The target is a DUF3240 domain-containing protein from Pseudomonadota.

Target sequence (residues cited without a prefix): MNQSLLTLICPPSLERPISTWLLEHEKISGFTTKQAYGHGSKPDTLDLIEQVEGRKKQIVFQIHVTSEIAEVIINDLKKDFKGTDIHYWLVPVIAAGQLDQL

Starting antibody Fv (heavy chain H: and light chain L:, each numbered sequentially): VH: QVQLKESGPGLVAPSQSLSITCTVSGFPLSRLTVNWIRQPPGKGLEWLGMIWHDGDAEYNSALKSRLSITKDNSKSQVFLKMNSLQTDDTARYYCARLPARGQRHLKKAYWGQGTLVTVSA VL: DIQMTQTTSSLSASLGDRVTISCRASHDIDDYLNWYQQKPDGTLKLLIYYADNLGSGVPSRFSGSGSGTDYSLTISNLEQEDVATYFCQQFDSFPWTFGGGTKLEIK

Here is the predicted structure of the unmutated complex.
């Protein structure tokens, strides 16, 4: 089975819904979230503080999954969050492991 | 398979507080969202609120001032507390995991059997 | 709050019949709708999720349809075990809300 790193960039309001889906899925080995700022966003998509700073608060998900599971996640997001400001990309994973499993 | 089971006091006096425990088995509570729903006798279902995996809660705004939902992941238990009970709070109380947005591939809901709480002097 | 209306509170039908239970939302809920079966003993089970998807282990004689504000549950080839109360529930926005229920009886 092919392994992928799925990266999602989403507004903070979507962090909990997406996290809940991932956590309830037994085949997801884990994921990481971090806060980030997106640059280059159009001013009319920014709240008041973001307009002053010229950048957009975002949540980054990094999800190590099989390519099959990544497609399921992407497809569900397309259906349930159509029109929202979510970006994603996939990167193939050459190798992954845990050092305490040696 | 996820299983949920409610445990409550049965009979409570008006103006007192209700405490109900939902015990979850078959899946880590730290990874689960749990809902509370009630049904007065002969009436429909009312959503009371939910607790997210991280312990934050959403409440039905009509009841928010009287509700508290908390959990203890190490005991696999979710707690519903409701203050200032009145006789119209008499209902069967359920804990449940229900489908939510972003979860099209989760084809099940898991309901507890419910526990009857009677509010009577 | 989104109000969910099931105008038929009780329904009587014969074994083998095809019945349809209606549910209307006060606002467009974009197919974020579940159907539940409540047996006489109070136990609840998911039948249909996302308006038209069959829940796990649910017989194919159950089906859901509709969109926007108008939704339906259809039970084909009615069986004795289908004696229950049926609730629709929206999950488009908080608070999540249920229809008033439709009680199905076999005559």
């Amino acid at each position: 089975m092919n392994q992928s790193l799925l990266t999602l960039i989403c507004p903070p309001s979507l962090e909990r819904p997406i996290s809940t889906w991932l956590l309830e899925h037994e085949k997801i080995s884990g994921f990481t979230t971090k806060q980030a700022y997106g640059h280059g966003s159009k001013p009319d998509t920014l709240d008041l503080i973001e307009q002053v700073e010229g950048r957009k608060k975002q949540i980054v998900f990094q999800i190590h999954v099989t390519s099959e599971i990544a497609e399921v996640i992407i497809n569900d997001l397309k259906k349930d969050f159509k029109g929202t400001d979510i970006h994603y990309w996939l990167v193939p994973v050459i190798a992954a492991g845990q050092l305490d499993q040696l | 398979q996820v299983q949920l089971k409610e445990s409550g006091p049965g009979l409570v006096a008006p103006s007192q507080s209700l405490s109900i425990t939902c015990t979850v088995s078959g899946f880590p509570l730290s990874r689960l969202t749990v809902n509370w729903i009630r049904q007065p006798p002969g009436k429909g279902l009312e959503w009371l609120g939910m607790i997210w995996h991280d312990g934050d809660a959403e409440y039905n705004s009509a009841l928010k001032s009287r509700l508290s939902i908390t959990k203890d992941n190490s005991k696999s238990q979710v707690f519903l507390k409701m203050n200032s009970l009145q006789t119209d709070d008499t209902a069967r109380y359920y804990c449940a995991r229900l489908p939510a947005r972003g979860q099209r591939h989760l084809k099940k809901a898991y309901w507890g059997q419910g526990t009857l709480v009677t509010v009577s002097a | 709050d989104i109000q969910m209306t099931q105008t038929t509170s009780s329904l009587s039908a014969s074994l083998g019949d095809r019945v349809t239970i209606s549910c209307r939302a006060s606002h467009d809920i974009d197919d974020y709708l579940n159907w539940y079966q409540q047996k006489p003993d109070g136990t609840l089970k998911l039948l249909i999720y996302y308006a038209d998807n069959l829940g796990s282990g649910v017989p194919s004689r159950f089906s859901g349809s509709g969109s926007g504000t108008d939704y339906s549950l259809t039970i084909s080839n009615l069986e004795q075990e289908d004696v229950a109360t049926y609730f629709c529930q929206q999950f488009d926005s908080f608070p999540w809300t249920f229809g008033g229920g439709t009680k199905l009886e076999i005559k």

All structures and binding effects here are model predictions, and experiments might show otherwise.

## Round 1: H:33, H:102 and H:105

Changing T to S at position H:33, G to Y at H:102 and H to R at H:105 leaves predicted binding about the same. In CDR-H3, H:Y102 trades glycine's backbone hydrogen bonds to W21 and D80 for packing against L14, P17, F81 and T84, while H:R105 forms a salt bridge with D76. In CDR-H1, H:S33 loses the backbone hydrogen bond to E24. Gains and losses may cancel, and the starting design remains the baseline.

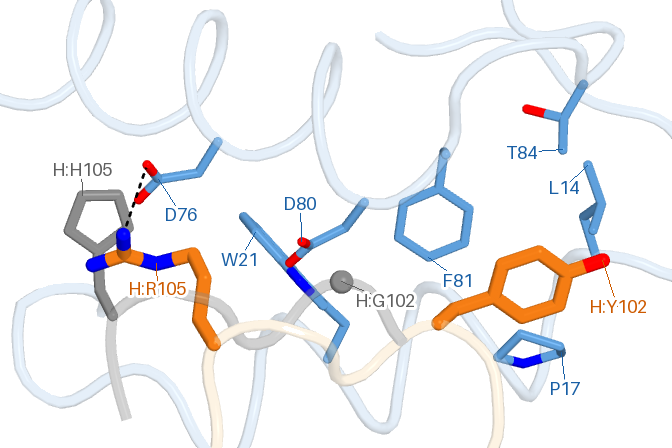
G to Y at H:102 and H to R at H:105 near L14, P17, D76 and F81, with old side chains gray, new ones orange and target residues blue. Each close-up shows one of several predicted models, with close polar atoms joined by dashes; the text follows the consensus of the predictions, so the two can differ.

## Round 2: H:32, H:54 and H:102

With L to M at position H:32, D to P at H:54 and G to L at H:102, the design underperforms in silico. The model cannot place it reliably, so its contacts are unknown. Proline cannot reproduce the salt bridge between H:D54 in CDR-H2 and R16, which is one possible cause. The baseline stands.

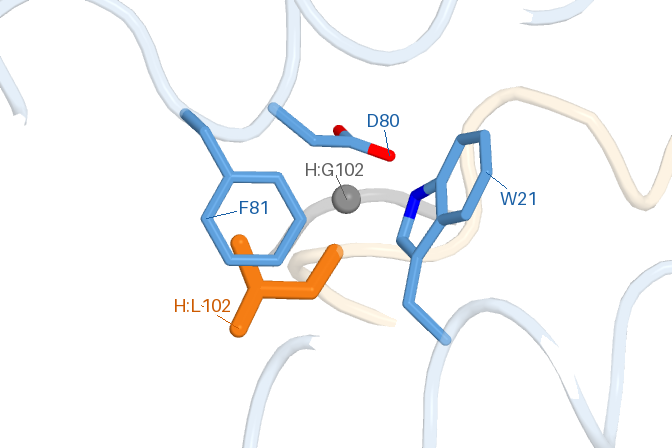
G to L at H:102, beside W21, D80 and F81.

## Round 3: H:104 and H:106

R to S at position H:104, together with L to N at H:106, is predicted to diminish binding and is not kept. No dependable binding mode emerges. In the baseline, H:R104 lies against K79 and pairs with D80, whereas H:L106 only grazes E24, so losing the arginine is the likelier explanation.

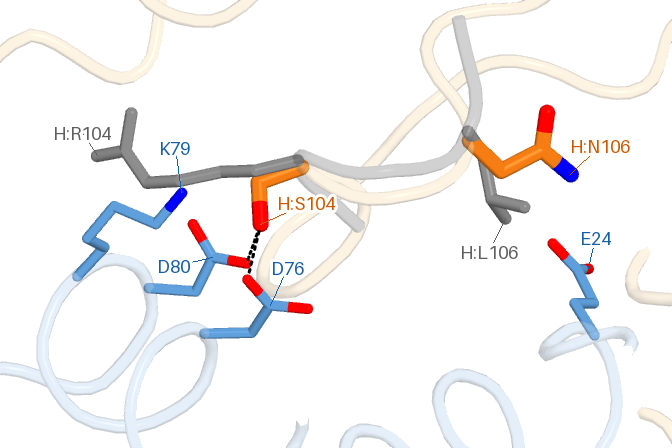
R to S at H:104 and L to N at H:106, with E24, D76, K79 and D80.

## Round 4: H:104 and H:106

A variant with R to L at position H:104 and L to A at H:106 is much less likely to bind, by the model. Its placement is also uncertain. Like serine, leucine has no charge to offer D80, although the accompanying change prevents a firm attribution. Both changes are dropped.

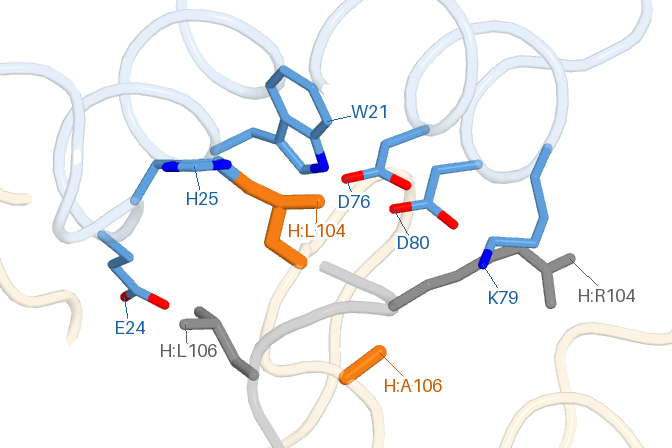
R to L at H:104 and L to A at H:106, with W21, E24, K79 and D80.

## Round 5: H:102 and L:33

G to Y at position H:102 and L to V at L:33 are predicted to boost binding, and become part of the baseline. H:Y102 keeps the backbone hydrogen bond to W21 and rests against P17 and F81, nonpolar rings that suit an aromatic partner. H:R104 gains a backbone hydrogen bond to D80, while H:F27, H:R31 and H:R101 each give up contact. Residue L:33 makes no consistent target contact in either form, so the tyrosine probably drives the gain, though it is not tested alone.

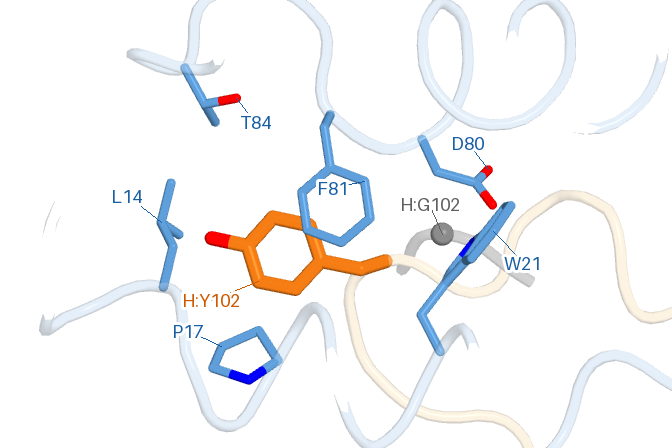
G to Y at H:102, among L14, P17, W21, F81 and T84.

## Round 6: H:56 and L:94

Predicted binding is essentially unchanged by D to E at position H:56 and F to Y at L:94. H:E56 still lies against R16 but no longer forms a salt bridge, suggesting that this charge pair is dispensable. Neither residue at L:94 engages the target steadily. The baseline is retained.

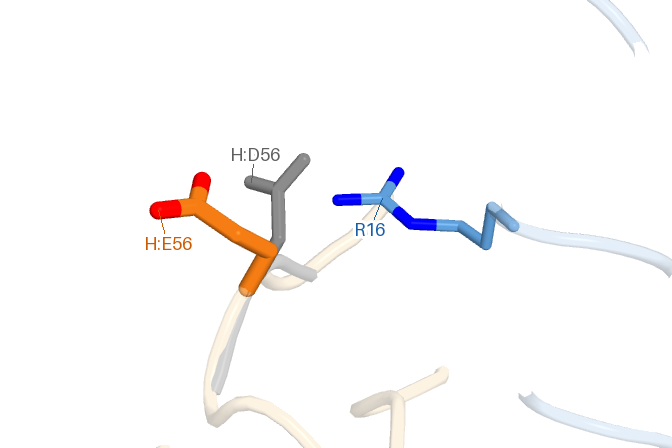
D to E at H:56, next to R16.

## Round 7: H:53, H:54 and H:104

The combination of H to F at position H:53, D to N at H:54 and R to P at H:104 is predicted to bind worse and is set aside. H:F53 covers S19, T20 and L23 much as histidine does, but neutral H:N54 loses the salt bridge to R16. H:P104 touches D80 without the earlier backbone hydrogen bond, consistent with proline lacking an amide hydrogen. Either polar loss could be responsible.

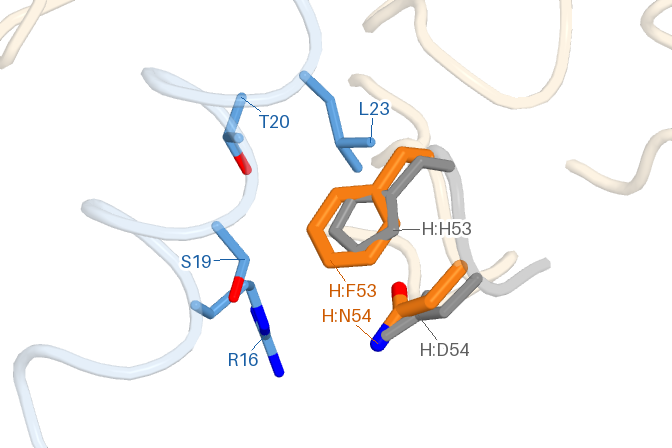
H to F at H:53 and D to N at H:54, with R16, S19, T20 and L23.

## Round 8: H:56 and H:101

D to F at position H:56 and R to K at H:101 are predicted to stabilize the complex, giving a new baseline. H:F56 gives up the salt bridge but stays against R16, whose flat guanidinium group can suit an aromatic ring. H:H53 and H:D54 now also pack against R16, and H:W52 against P17. Residue H:101 has no lasting target contact before or after. The closer CDR-H2 fit may outweigh the contacts lost from H:L32 and H:T33 to E24 and from H:R104 to D80.

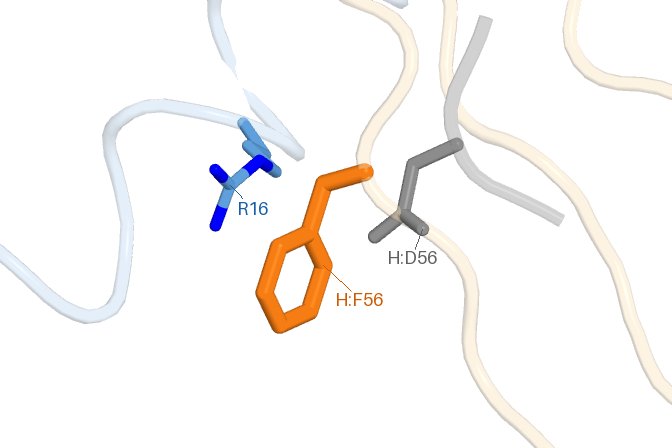
D to F at H:56, next to R16.

## Round 9: H:102, H:105 and H:106

With Y to I at position H:102, H to M at H:105 and L to N at H:106, the design underperforms markedly in silico. H:I102 touches D80 and F81 but misses L14, P17 and T84, so hydrophobicity without the ring's reach seems insufficient. H:M105 loses histidine's hydrogen bonds to W21 and D80, and H:N106 drifts from E24. None of the changes is kept.

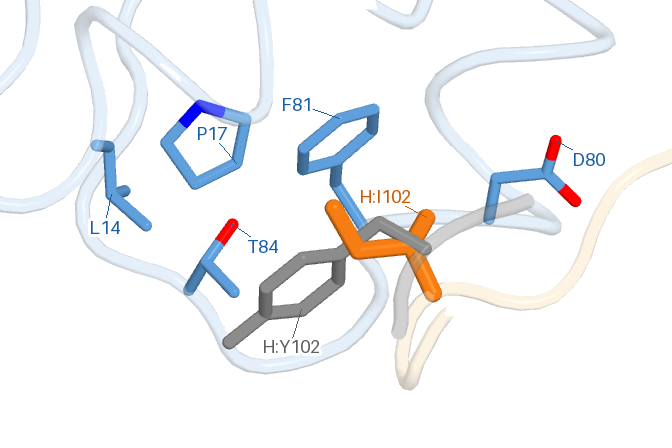
Y to I at H:102, with L14, P17, D80, F81 and T84.

## Round 10: H:56 and H:102

F to Y at position H:56 with Y to D at H:102 is predicted to destabilize the complex severely, and the baseline holds. The model finds no convincing arrangement. Aspartate would bring a negative charge to a largely nonpolar patch beside acidic D80, a more plausible liability than the added hydroxyl near R16.

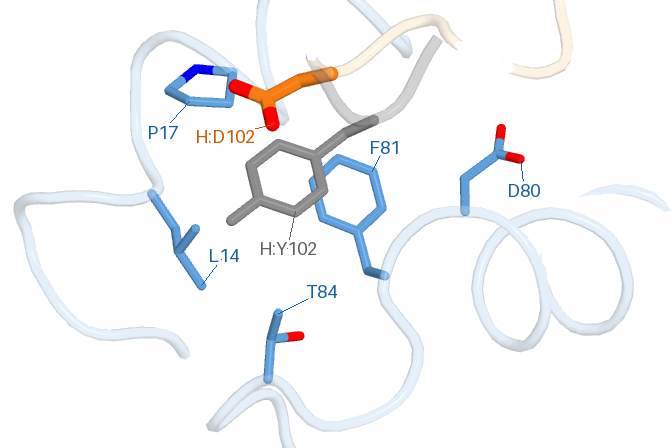
Y to D at H:102, with L14, P17, D80, F81 and T84.

## Round 11: H:32 and H:102

After L to M at position H:32 and Y to N at H:102, the design is predicted to bind far worse. H:N102 hydrogen-bonds to W21 and D80 and touches F81, but leaves L14, P17 and T84. H:R97 also loses its salt bridge to E24, although H:T33 gains hydrogen bonds there. Because residue H:32 only brushes E24 in either form, the missing ring is the likelier cause. The pair is discarded.

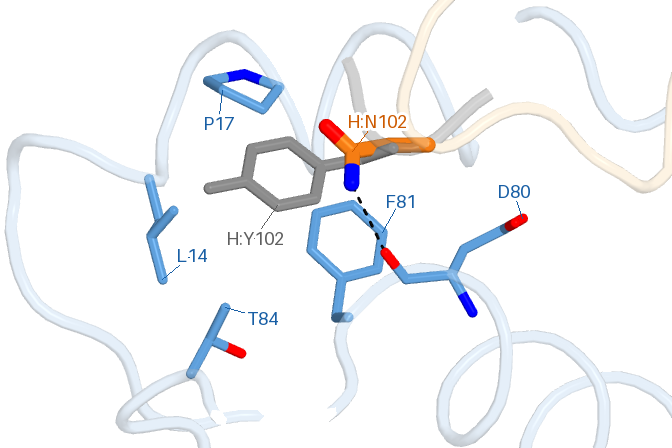
Y to N at H:102, with L14, P17, D80, F81 and T84.

## Round 12: H:56, H:105 and L:91

A design with F to Q at position H:56, H to Y at H:105 and F to N at L:91 outperforms the baseline in silico and replaces it. H:Q56 still packs against R16, so a ring appears unnecessary there. H:Y105 leaves D80, settles against W21, E24 and H25, and hydrogen-bonds to the backbone of W21 and H25. Residue L:91 stays without regular target contact. New packing of H:L32 on E24 and H:T33 on T20 may also help, but the contributions cannot be separated.

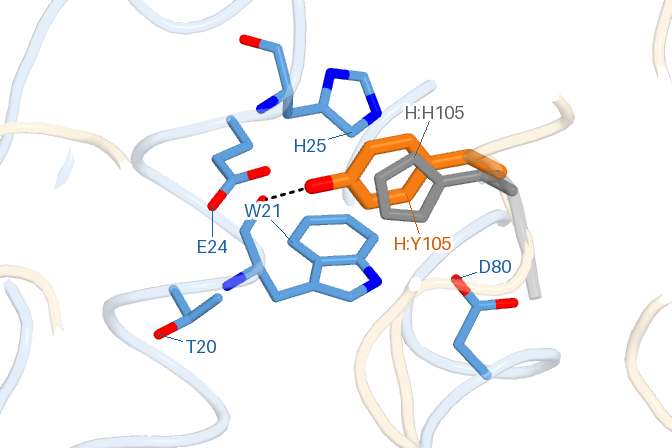
H to Y at H:105, with W21, E24, H25 and D80.

## Round 13: H:27, H:31 and H:32

F to Y at position H:27, R to Y at H:31 and L to F at H:32 make the design less likely to bind, by the model. H:Y31 still meets L23 but loses arginine's hydrogen bonds to the backbone of L23 and I28. That loss probably matters most, since H:F32 preserves the packing on E24 and H:Y27 gives up only marginal contact. The baseline is unchanged.

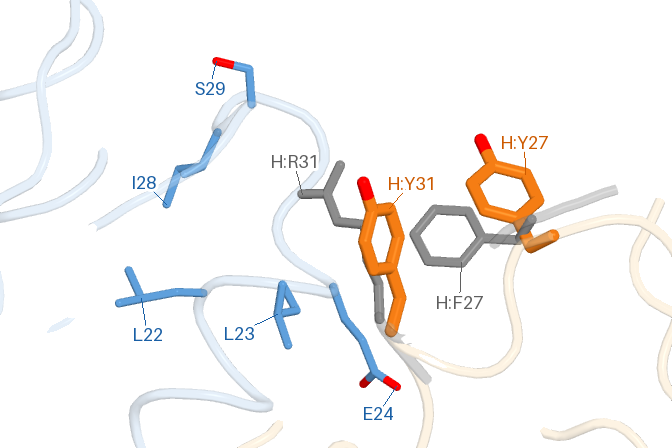
R to Y at H:31 and F to Y at H:27, with L23, E24, I28 and S29.

## Round 14: H:33 and H:102

T to S at position H:33 and Y to G at H:102 are predicted to diminish binding sharply and are not adopted. No reliable complex is obtained. Glycine removes the ring spanning L14, P17, F81 and T84, and serine trims the side chain resting on T20. The starting design docks with glycine here, so later versions may have come to depend on the tyrosine.

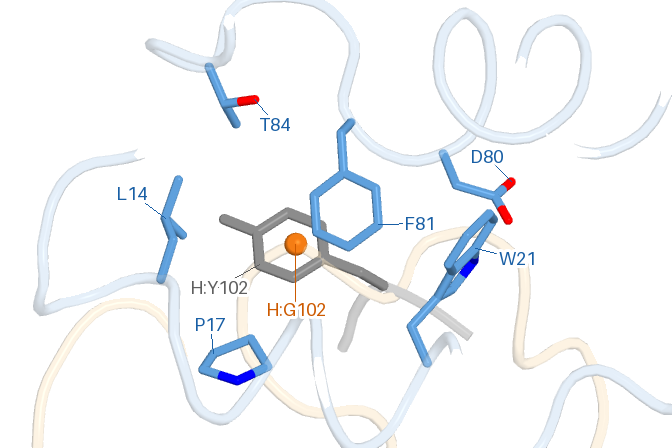
Y to G at H:102, with L14, P17, W21, F81 and T84.

## Round 15: H:27, H:97 and H:105

With F to I at position H:27, R to N at H:97 and Y to H at H:105, the design is predicted to bind better and becomes the baseline. The restored H:H105 moves away from W21 and H25, hydrogen-bonding to D76 and D80 and packing against K79. H:N97 replaces a salt bridge to E24 with a hydrogen bond, while H:K107 takes over the charge pairing. H:I27 has no persistent target contact. The benefit may lie in this joint rearrangement, so histidine is not shown to beat tyrosine by itself.

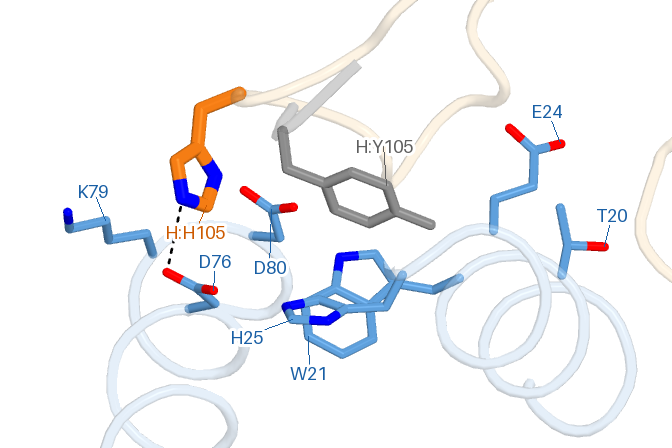
Y to H at H:105, with W21, H25, D76, K79 and D80.

## Final design and target preferences

The round 15 design is the best overall and is predicted to bind far better than the start. It carries H:I27, H:Q56, H:N97, H:K101, H:Y102, L:V33 and L:N91, and its confidently modelled interface runs through the heavy chain.

Final sequence: VH: QVQLKESGPGLVAPSQSLSITCTVSGIPLSRLTVNWIRQPPGKGLEWLGMIWHDGQAEYNSALKSRLSITKDNSKSQVFLKMNSLQTDDTARYYCANLPAKYQRHLKKAYWGQGTLVTVSA VL: DIQMTQTTSSLSASLGDRVTISCRASHDIDDYVNWYQQKPDGTLKLLIYYADNLGSGVPSRFSGSGSGTDYSLTISNLEQEDVATYFCQQNDSFPWTFGGGTKLEIK

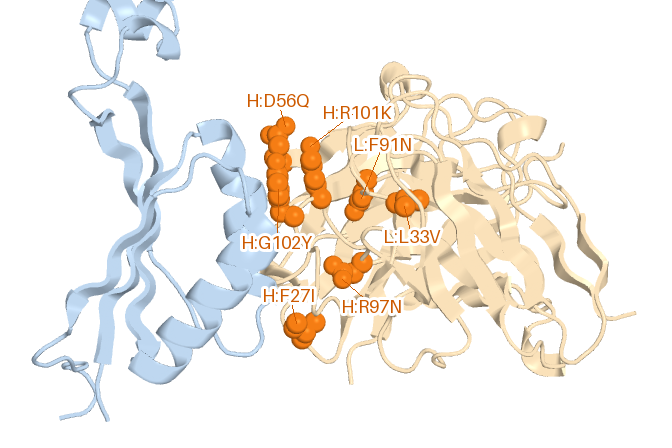
The final complex, with the target pale blue, the binder pale orange and side chains that differ from the start as orange spheres.

The predictions favor tyrosine at H:102, spanning the patch formed by L14, P17, F81 and T84. They also favor polar or basic partners for the target's acidic residues: H:R104 and H:H105 near D76 and D80, H:N97, H:Q103 and H:K107 at E24, and H:K108 at E26. Tyrosine is also accommodated at H:105, where it turns toward W21 and H25.

R16 appears best served by aspartate at H:54, with packing from H:W52, H:H53 and residue H:56, which needs no charge. Arginine at H:31 supplies hydrogen bonds to the backbone of L23 and I28.

Although every round combines changes, the predictions consistently disfavor designs that replace the ring at H:102 with a smaller side chain or remove H:D54 or H:R104.